A tyrosine in a surface loop was the landmark of this site on KdsC, the 3-deoxy-D-manno-octulosonate 8-phosphate phosphatase of Pseudomonadota. A 124-residue nanobody gathered its CDR3 side chains around that ring and paired its backbone with the residues on either side. All structures and binding effects described here came from computed models of the complex, not from measurements.

Target sequence: MITEKLKKIKLVITDIDGVLTDGLLHYDANGEAIKSFHVRDGLGIRMLIESGIQVAVLSGRDSSILRKRIADLKISHFILGKLEKESACFQLMQQNNVAAEETAYIGDDSVDLPAFAVCGLSFTVADAPQYVKTCADYVLQLGGGKGAFREMSDMILEAQGKSEVYATAKGFLKTVEKMTQ

Starting nanobody: EVQLLESGGGEVQPGGSLRLSCAASGFPFYFNMMSWYRQAPGKQREWVSYIKYSGITEYAESVKGRFTISRDNAKNTLYLQMSSLRAEDTAVYYCAKVTFVRTGNGDDVPLAVWGQGTLVTVKP

A model of the two together, with the target as the first chain:
């Protein structure tokens, strides 16, 4: 059942804080100063995009740190500063011309529950609250900021027969050639 | 406490119809994928259908075109409309809330809450 859902995915929508980060906010006297991102998640995002799977960011926060990370990863679709995620998911689906059953969502907190309800496949991270885990289709083994996104992206690529982009030297080198063009 | 209470089972002639209901409580029903499973005598429990809030549905091949899953989120109720019933549809039908988790070994393990089941008997 989950393998059949993974095969259909054409769009991955991801939250940021608590998914691509560990959820800690690193403040100084001027506000949030640093976010820590996992390098394996970054490569997972690039591998999805290079394999023809769209990636979009949907976050209740908007910051220059976040916008820089989005730009560095060459993510073209995002909605920032929006807490109401159900309508945002539909907007991103429309923008990418994909159906709800072709959309995966990964989140970690109560704000993500409406997105879980409307996307074809929902993931949460190992360190999410129990009440979030019970609403997700799949609870990942890894935590936010600890490679959870990469765990999910590898599952999607494997189910679609695209694991060579990360699992063999020859396939990986072909993918790197595409990334530099 | 999560509770799932099935009803609507009974005896029916071949080609007949039944509508099963599942009253759900103790959790945010509309955020959850809901499923029907069934278990025939001497067989393992098998998946029948699921539905998400968005209306996304899937069906086991053996019931496609004959069964329709639906939900009423205002009433926290899951339904299974069964038509063109056959002898092989005789089973105890269970409403379920299922989430998958990955273990440290990389295996996917289902975590399920089940109802008590409702018996459907299709007479020979």
């Amino acid at each position: 059942m989950i393998t059949e859902k993974l095969k259909k995915i054409k769009l991955v929508i991801t939250d940021i804080d608590g998914v691509l980060t560990d959820g800690l906010l690193h403040y100084d006297a001027n506000g949030e100063a640093i976010k820590s991102f996992h390098v394996r998640d970054g490569l997972g995002i690039r591998m999805l995009i290079e394999s023809g799977i769209q990636v979009a960011v949907l976050s209740g926060r908007d910051s220059s740190i976040l916008r820089k990370r989005i730009a560095d990863l060459k993510i073209s679709h995002f909605i920032l500063g929006k807490l109401e995620k159900e309508s945002a998911c539909f907007q991103l689906m429309q923008q990418n011309n994909v159906a709800a059953e072709e959309t995966a969502y990964i989140g970690d907190d109560s704000v993500d529950l409406p997105a879980f309800a409307v996307c074809g496949l929902s993931f949460t991270v190992a360190d999410a609250p129990q009440y979030v885990k019970t609403c997700a289709d799949y609870v990942l083994q890894l935590g936010g900021g600890k490679g959870a996104f990469r765990e999910m992206s590898d599952m999607i690529l494997e189910a679609q027969g695209k694991s060579e982009v990360y699992a063999t030297a020859k396939g990986f080198l072909k993918t790197v050639e595409k990334m530099t063009q | 406490e999560v509770q799932l209470l099935e009803s609507g089972g009974g005896e029916v002639q071949p080609g007949g119809s039944l509508r099963l209901s599942c009253a759900a409580s103790g959790f945010p029903f509309y955020f959850n994928m809901m499923s029907w499973y069934r278990q025939a005598p001497g067989k393992q429990r098998e998946w029948v259908s699921y539905i998400k809030y968005s209306g996304i549905t899937e069906y086991a091949e053996s019931v496609k075109g004959r069964f329709t899953i639906s939900r009423d989120n205002a009433k926290n109720t899951l339904y299974l409309q069964m038509s063109s019933l056959r002898a092989e549809d005789t089973a105890v039908y269970y409403c379920a809330k299922v989430t998958f988790v990955r273990t440290g070994n990389g295996d996917d393990v289902p975590l399920a809450v089940w109802g008590q089941g409702t018996l459907v008997t299709v007479k020979p």

Residues are numbered sequentially along each chain, not by an antibody scheme, which makes the landmark target Tyr138. Each candidate was built on the parent sequence, meaning the best design up to that point, and compared with it.

## Candidate 1: M33E, K97N and T103V

Binder Met33 in CDR1 grazed target Lys5 and Asp137. In CDR3, Lys97 hydrogen-bonded to the backbone of target Thr134, and Thr103 brushed target Gln141. Replacing all three was computed to be unfavorable.

The candidate could not be placed reliably, so its contacts were unknown. A glutamate might have been repelled by target Asp137, and an asparagine might have been too short to reach the target backbone, but the effects could not be separated.

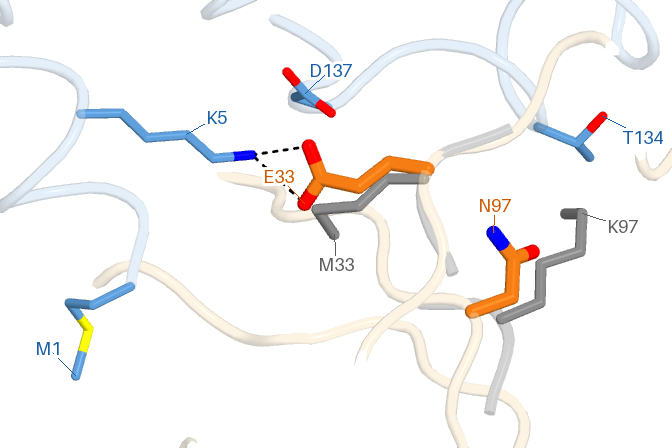
M33E and K97N, with old side chains in gray, new ones in orange, and target Met1, Lys5, Thr134 and Asp137 in blue. In every panel, a dashed line is a polar contact in that particular model; the discussion ignores those that don't recur across predictions.

## Candidate 2: G104H

Binder Gly104 in CDR3 made only glancing contact with target Gln141. Histidine was predicted to be harmless but no better, and the parent sequence was kept.

The new ring also just skimmed Gln141. Nearby, binder Arg102 traded its backbone pairing with target Val139 for backbone hydrogen bonds to target Tyr138 and Gln141, while binder Asp108 gained contact with target Ile2. These shifts may have offset one another.

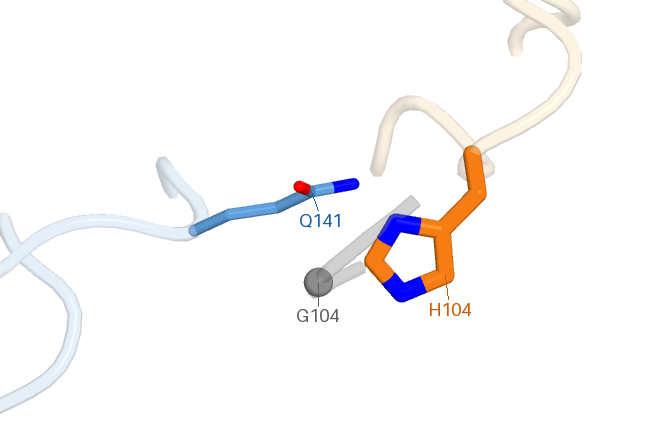
G104H beside target Gln141, with the old binder laid onto the new pose.

## Candidate 3: Y50Q, S54L and R102I

In CDR2, Tyr50 rested against target Met1 and Lys5, and Ser54 against target Val118. Binder Arg102 hydrogen-bonded to target Tyr138, lay along Tyr138, Gln141 and Met155, and paired its backbone with Val139. The combination brought a large predicted loss.

No trustworthy arrangement of the complex emerged. Losing the aromatic ring, crowding a small residue's place or giving up arginine's reach could each have contributed.

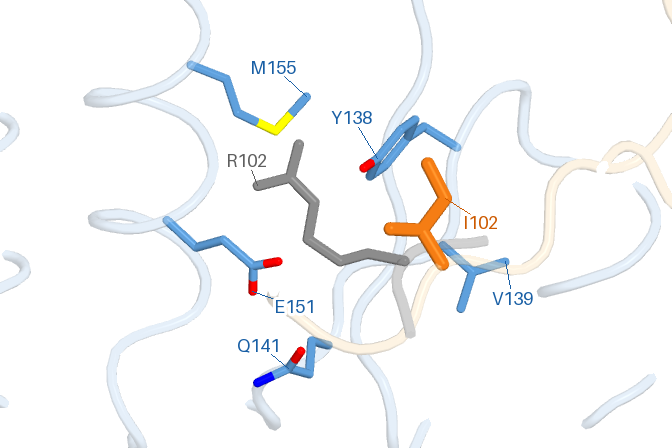
R102I laid onto the parent's pose, with target Tyr138, Val139, Gln141, Glu151 and Met155.

## Candidate 4: K97Y

This substitution changed only binder Lys97, the hydrogen-bond donor to the backbone of target Thr134. The modelled interaction got much weaker.

The binding geometry became uncertain. Lysine can deliver a charged amine to a backbone carbonyl on a slim, flexible chain, which a bulky, rigid ring probably could not imitate. A need for that reach would also fit the loss in the candidate carrying K97N.

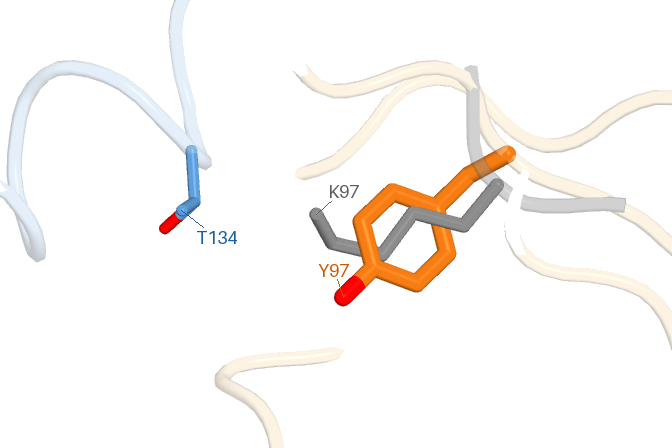
K97Y laid onto the parent's pose beside target Thr134.

## Candidate 5: I56H

Binder Ile56 in CDR2 sat against target Ala100 and Glu101. Histidine here was predicted to weaken binding.

The model left the nanobody's placement in doubt. A plausible reading is that this patch suited a compact, nonpolar side chain better than a polar ring, despite the neighboring glutamate.

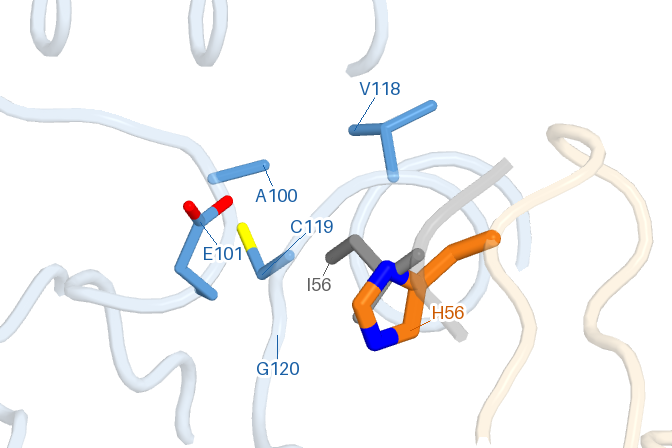
I56H with target Ala100, Glu101, Val118, Cys119 and Gly120.

## Candidate 6: K52H, R102Y and D108G

Binder Lys52 formed a salt bridge with target Asp137 and hydrogen bonds to the target backbone at Phe116 and Cys119. Binder Arg102 and Asp108 both pressed against target Tyr138 and hydrogen-bonded to it. Changing them together was computed to be strongly unfavorable.

No dependable contacts could be read. Histidine is shorter than lysine and mostly uncharged, and glycine has no side chain, so polar links may have failed in both regions. No single substitution could be blamed.

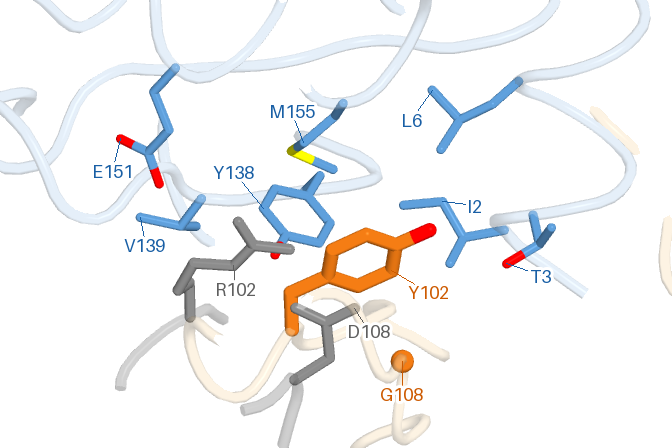
R102Y and D108G laid onto the parent's pose, with target residues including Ile2, Tyr138, Val139 and Met155.

## Candidate 7: M33K

Binder Met33 lay at the edge of contact with target Lys5 and Asp137, a basic and an acidic residue. Lysine was predicted to be helpful, and M33K entered the parent sequence.

Lys33 settled against target Asp137 and formed a salt bridge, which apparently outweighed the like charge of target Lys5 close by. That preference would also fit the loss in the candidate carrying M33E. Elsewhere, binder Arg102 gained contact with target Glu151 and lost its hydrogen bond to Tyr138.

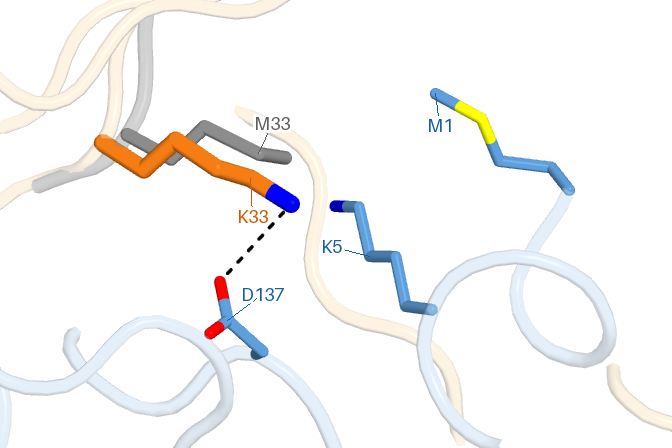
M33K with target Met1, Lys5 and Asp137.

## Candidate 8: Y30R

Binder Tyr30 in CDR1 scarcely reached target Glu86. Arginine gave a large predicted gain, and Y30R was carried forward alongside M33K.

The contacts did not explain a gain of this size. Arg30 only brushed target Pro114 and Ala117, and binder Arg102 lost its contact with target Glu151. Attraction between the new positive charge and target Glu86 was one possible cause.

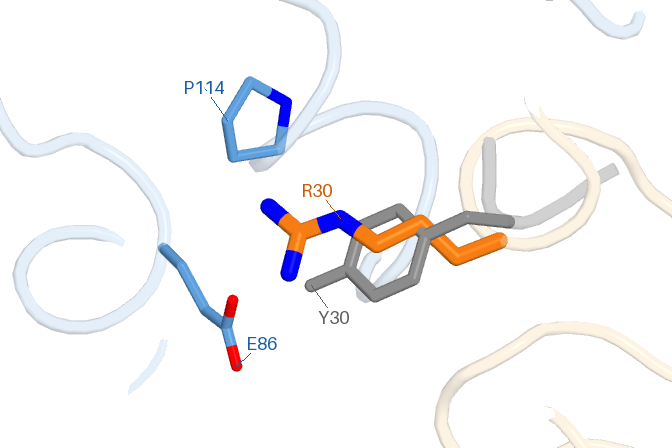
Y30R with target Glu86 and Pro114.

## Candidate 9: K97G, V101L and D108Y

Within CDR3, Lys97 bonded to the backbone of target Thr134, Val101 leaned on target Val139, and Asp108 held target Tyr138 through packing and a hydrogen bond. These substitutions were together predicted to be very harmful.

The prediction did not settle on a credible complex. Removing Lys97 was a reasonable suspect, given K97Y, although the larger side chains at 101 and 108 might also have fitted poorly.

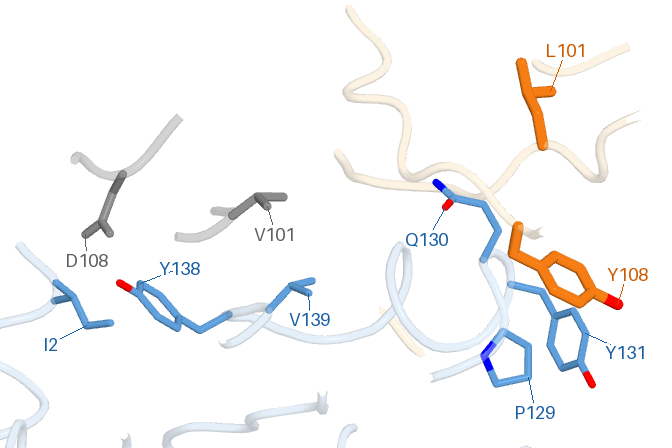
D108Y and V101L laid onto the parent's pose, with target residues including Ile2, Tyr131, Tyr138 and Val139.

## Candidate 10: Y50W, F100L and G104N

In the parent, binder Tyr50 lay against target Lys5 and hydrogen-bonded to it. Binder Phe100 touched target Tyr138 and paired its backbone with Asp137 and Val139, while binder Gly104 grazed target Gln141. The modelled interaction got stronger, and all three substitutions joined the parent sequence.

Trp50 kept the packing against target Lys5 without the hydrogen bond. Leu100 retained the phenylalanine's contacts and added target Ile2, and Asn104 hydrogen-bonded to target Gln141. A better nonpolar fit may have helped, but the gain could be credited only to the set.

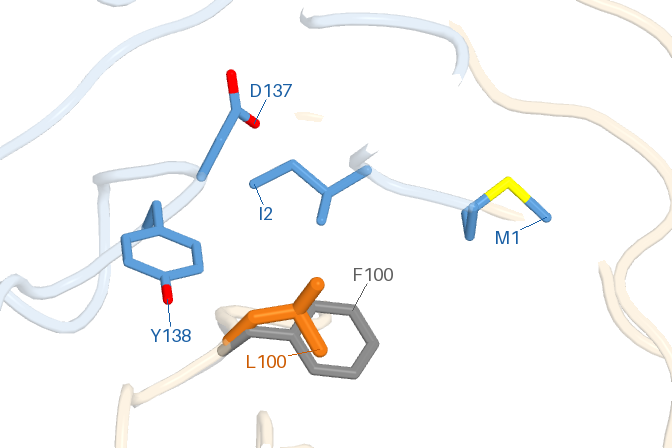
F100L with target Met1, Ile2, Asp137 and Tyr138.

## Candidate 11: D108I

Binder Asp108 both touched target Tyr138 and hydrogen-bonded to it. Isoleucine was computed to be unfavorable and was not kept.

Ile108 still met the ring, but its side chain could not accept a hydrogen bond. Binder Arg102 lost its packing with target Tyr138 and exchanged its Val139 pairing for a backbone bond to Gln141, while binder Asn104 lost its own bond to Gln141. The aspartate therefore seemed to help hold CDR3 in position around the tyrosine.

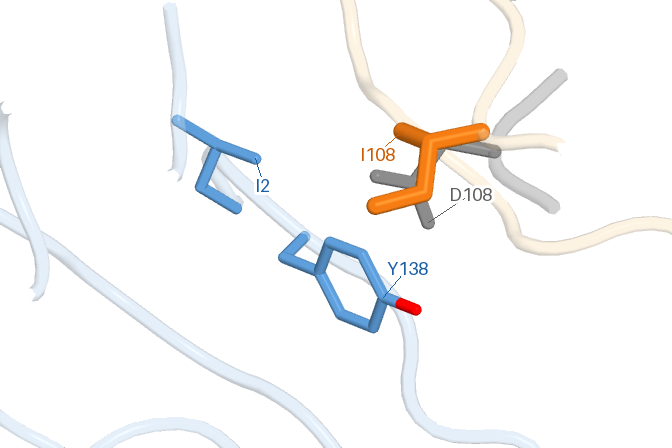
D108I with target Ile2 and Tyr138.

## Candidate 12: K52Y, Y53M and I56N

In CDR2, Lys52 linked target Asp137 with the backbone of Phe116 and Cys119. Binder Tyr53 covered target Ala117, and binder Ile56 met target Ala100 and Glu101. Replacing the three was predicted to weaken binding greatly.

The resulting model was too uncertain to interpret. Both candidates that removed Lys52 fared very poorly, suggesting that its amine mattered, but neither isolated it. This one also gave up Ile56, whose replacement alone had already brought a predicted loss.

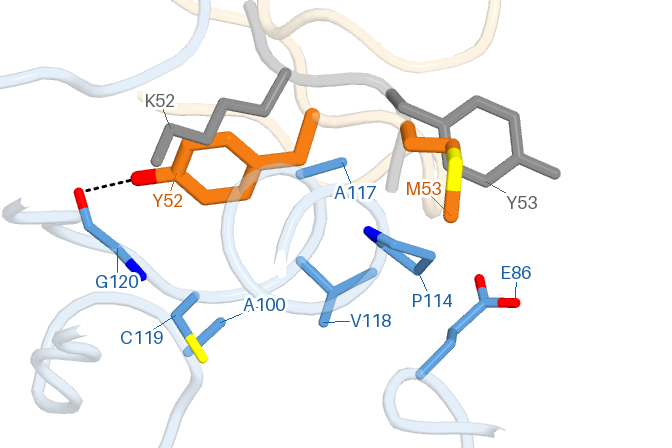
K52Y and Y53M with target residues including Pro114, Ala117, Val118 and Cys119.

## Candidate 13: L111G

Binder Leu111 in CDR3 made only faint contact with target Gln130 and Thr134. Glycine produced a predicted loss.

Gly111 had no consistent contact with the target, though losing so light a touch hardly explained the result. Leucine may have supported the shape of CDR3, or glycine may have made the loop too flexible.

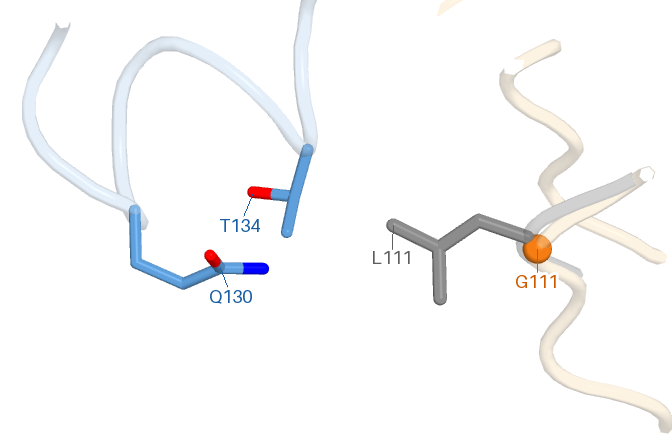
L111G with target Gln130 and Thr134.

## Candidate 14: N104P

Binder Asn104 hydrogen-bonded to target Gln141. Proline was computed to be about neutral, so the parent sequence stood.

Pro104 merely skimmed Gln141, and binder Trp47 lost contact with target Met1. The asparagine's hydrogen bond was apparently worth little, as is common where water can take a partner's place.

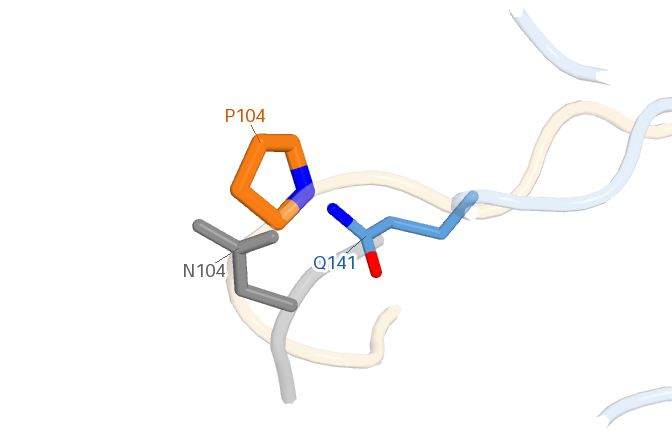
N104P beside target Gln141.

## Candidate 15: L100G

Binder Leu100 nestled against target Ile2 and Tyr138 while its backbone paired with Asp137 and Val139. With glycine, the modelled interaction became far weaker.

The backbone bonds survived, but the side-chain packing vanished. Binder Trp47 also lost target Met1, and binder Asn104 its bond to target Gln141. Backbone pairing alone thus seemed insufficient without the nonpolar bulk that leucine or phenylalanine supplied.

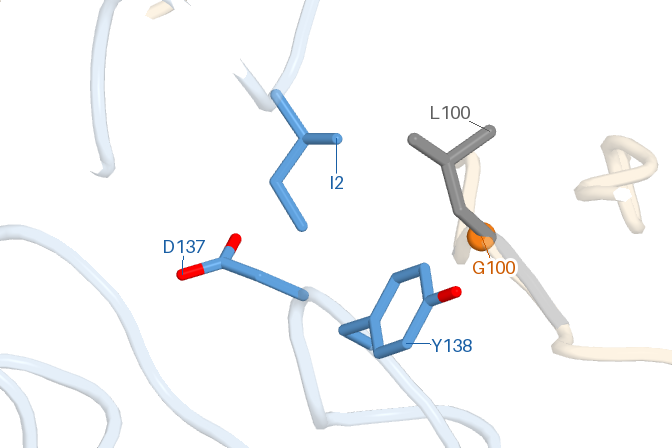
L100G with target Ile2, Asp137 and Tyr138.

## Candidate 16: N104W

Here a large aromatic residue replaced binder Asn104, the hydrogen-bond partner of target Gln141. Predicted binding was essentially unchanged, and asparagine was retained.

Trp104 touched Gln141 only lightly, and binder Leu100 lost contact with target Ile2. Together with the histidine and proline results, this suggested a peripheral position with room for very different side chains.

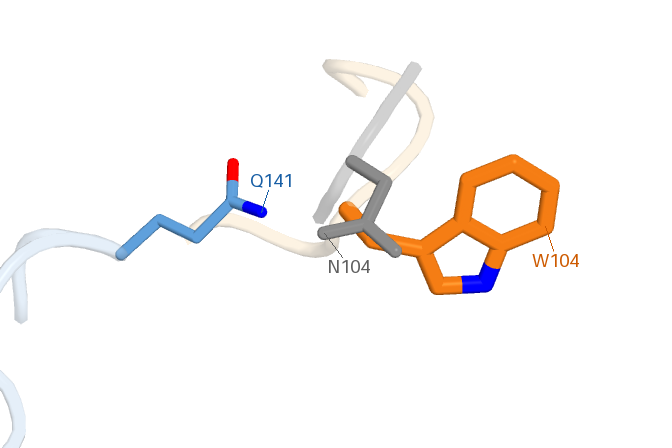
N104W beside target Gln141.

## What the predictions favored

The best design was candidate 10, carrying Y30R, M33K, Y50W, F100L and G104N. It showed a large predicted gain over the start, and its interface was modelled with confidence.

Final nanobody: EVQLLESGGGEVQPGGSLRLSCAASGFPFRFNKMSWYRQAPGKQREWVSWIKYSGITEYAESVKGRFTISRDNAKNTLYLQMSSLRAEDTAVYYCAKVTLVRTNNGDDVPLAVWGQGTLVTVKP

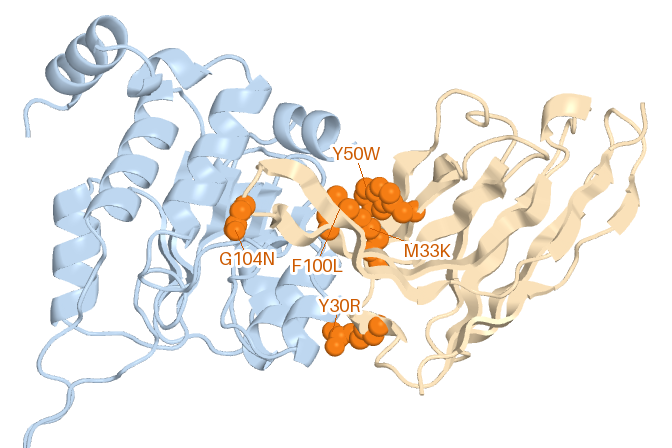
The final complex, with the target in pale blue, the binder in pale orange and side chains that differ from the start as orange spheres.

The predictions favored long, positively charged binder side chains facing the target's acids and backbone carbonyls. Lys33 and Lys52 shared target Asp137, and Lys97 reached the backbone of target Thr134. In the final model, Arg30 formed a salt bridge with target Glu86, supporting a role for charge in its benefit.

Around target Tyr138, the models favored CDR3 backbone pairing through positions 100 and 102, backed by a hydrophobic side chain such as leucine at 100 and a hydrogen-bond acceptor such as aspartate at 108. In CDR2, they preferred nonpolar isoleucine at 56, and the best design had aromatic rings at 50 and 53, although neither position was varied alone. Binder position 104 tolerated every residue tried.

The changes to avoid, by these predictions, were glycine at binder positions 100 or 111, a bulky ring at 97, a polar ring at 56 and a purely nonpolar side chain at 108. Replacing Lys52 or Arg102 also looked risky, though that evidence came only from combined substitutions.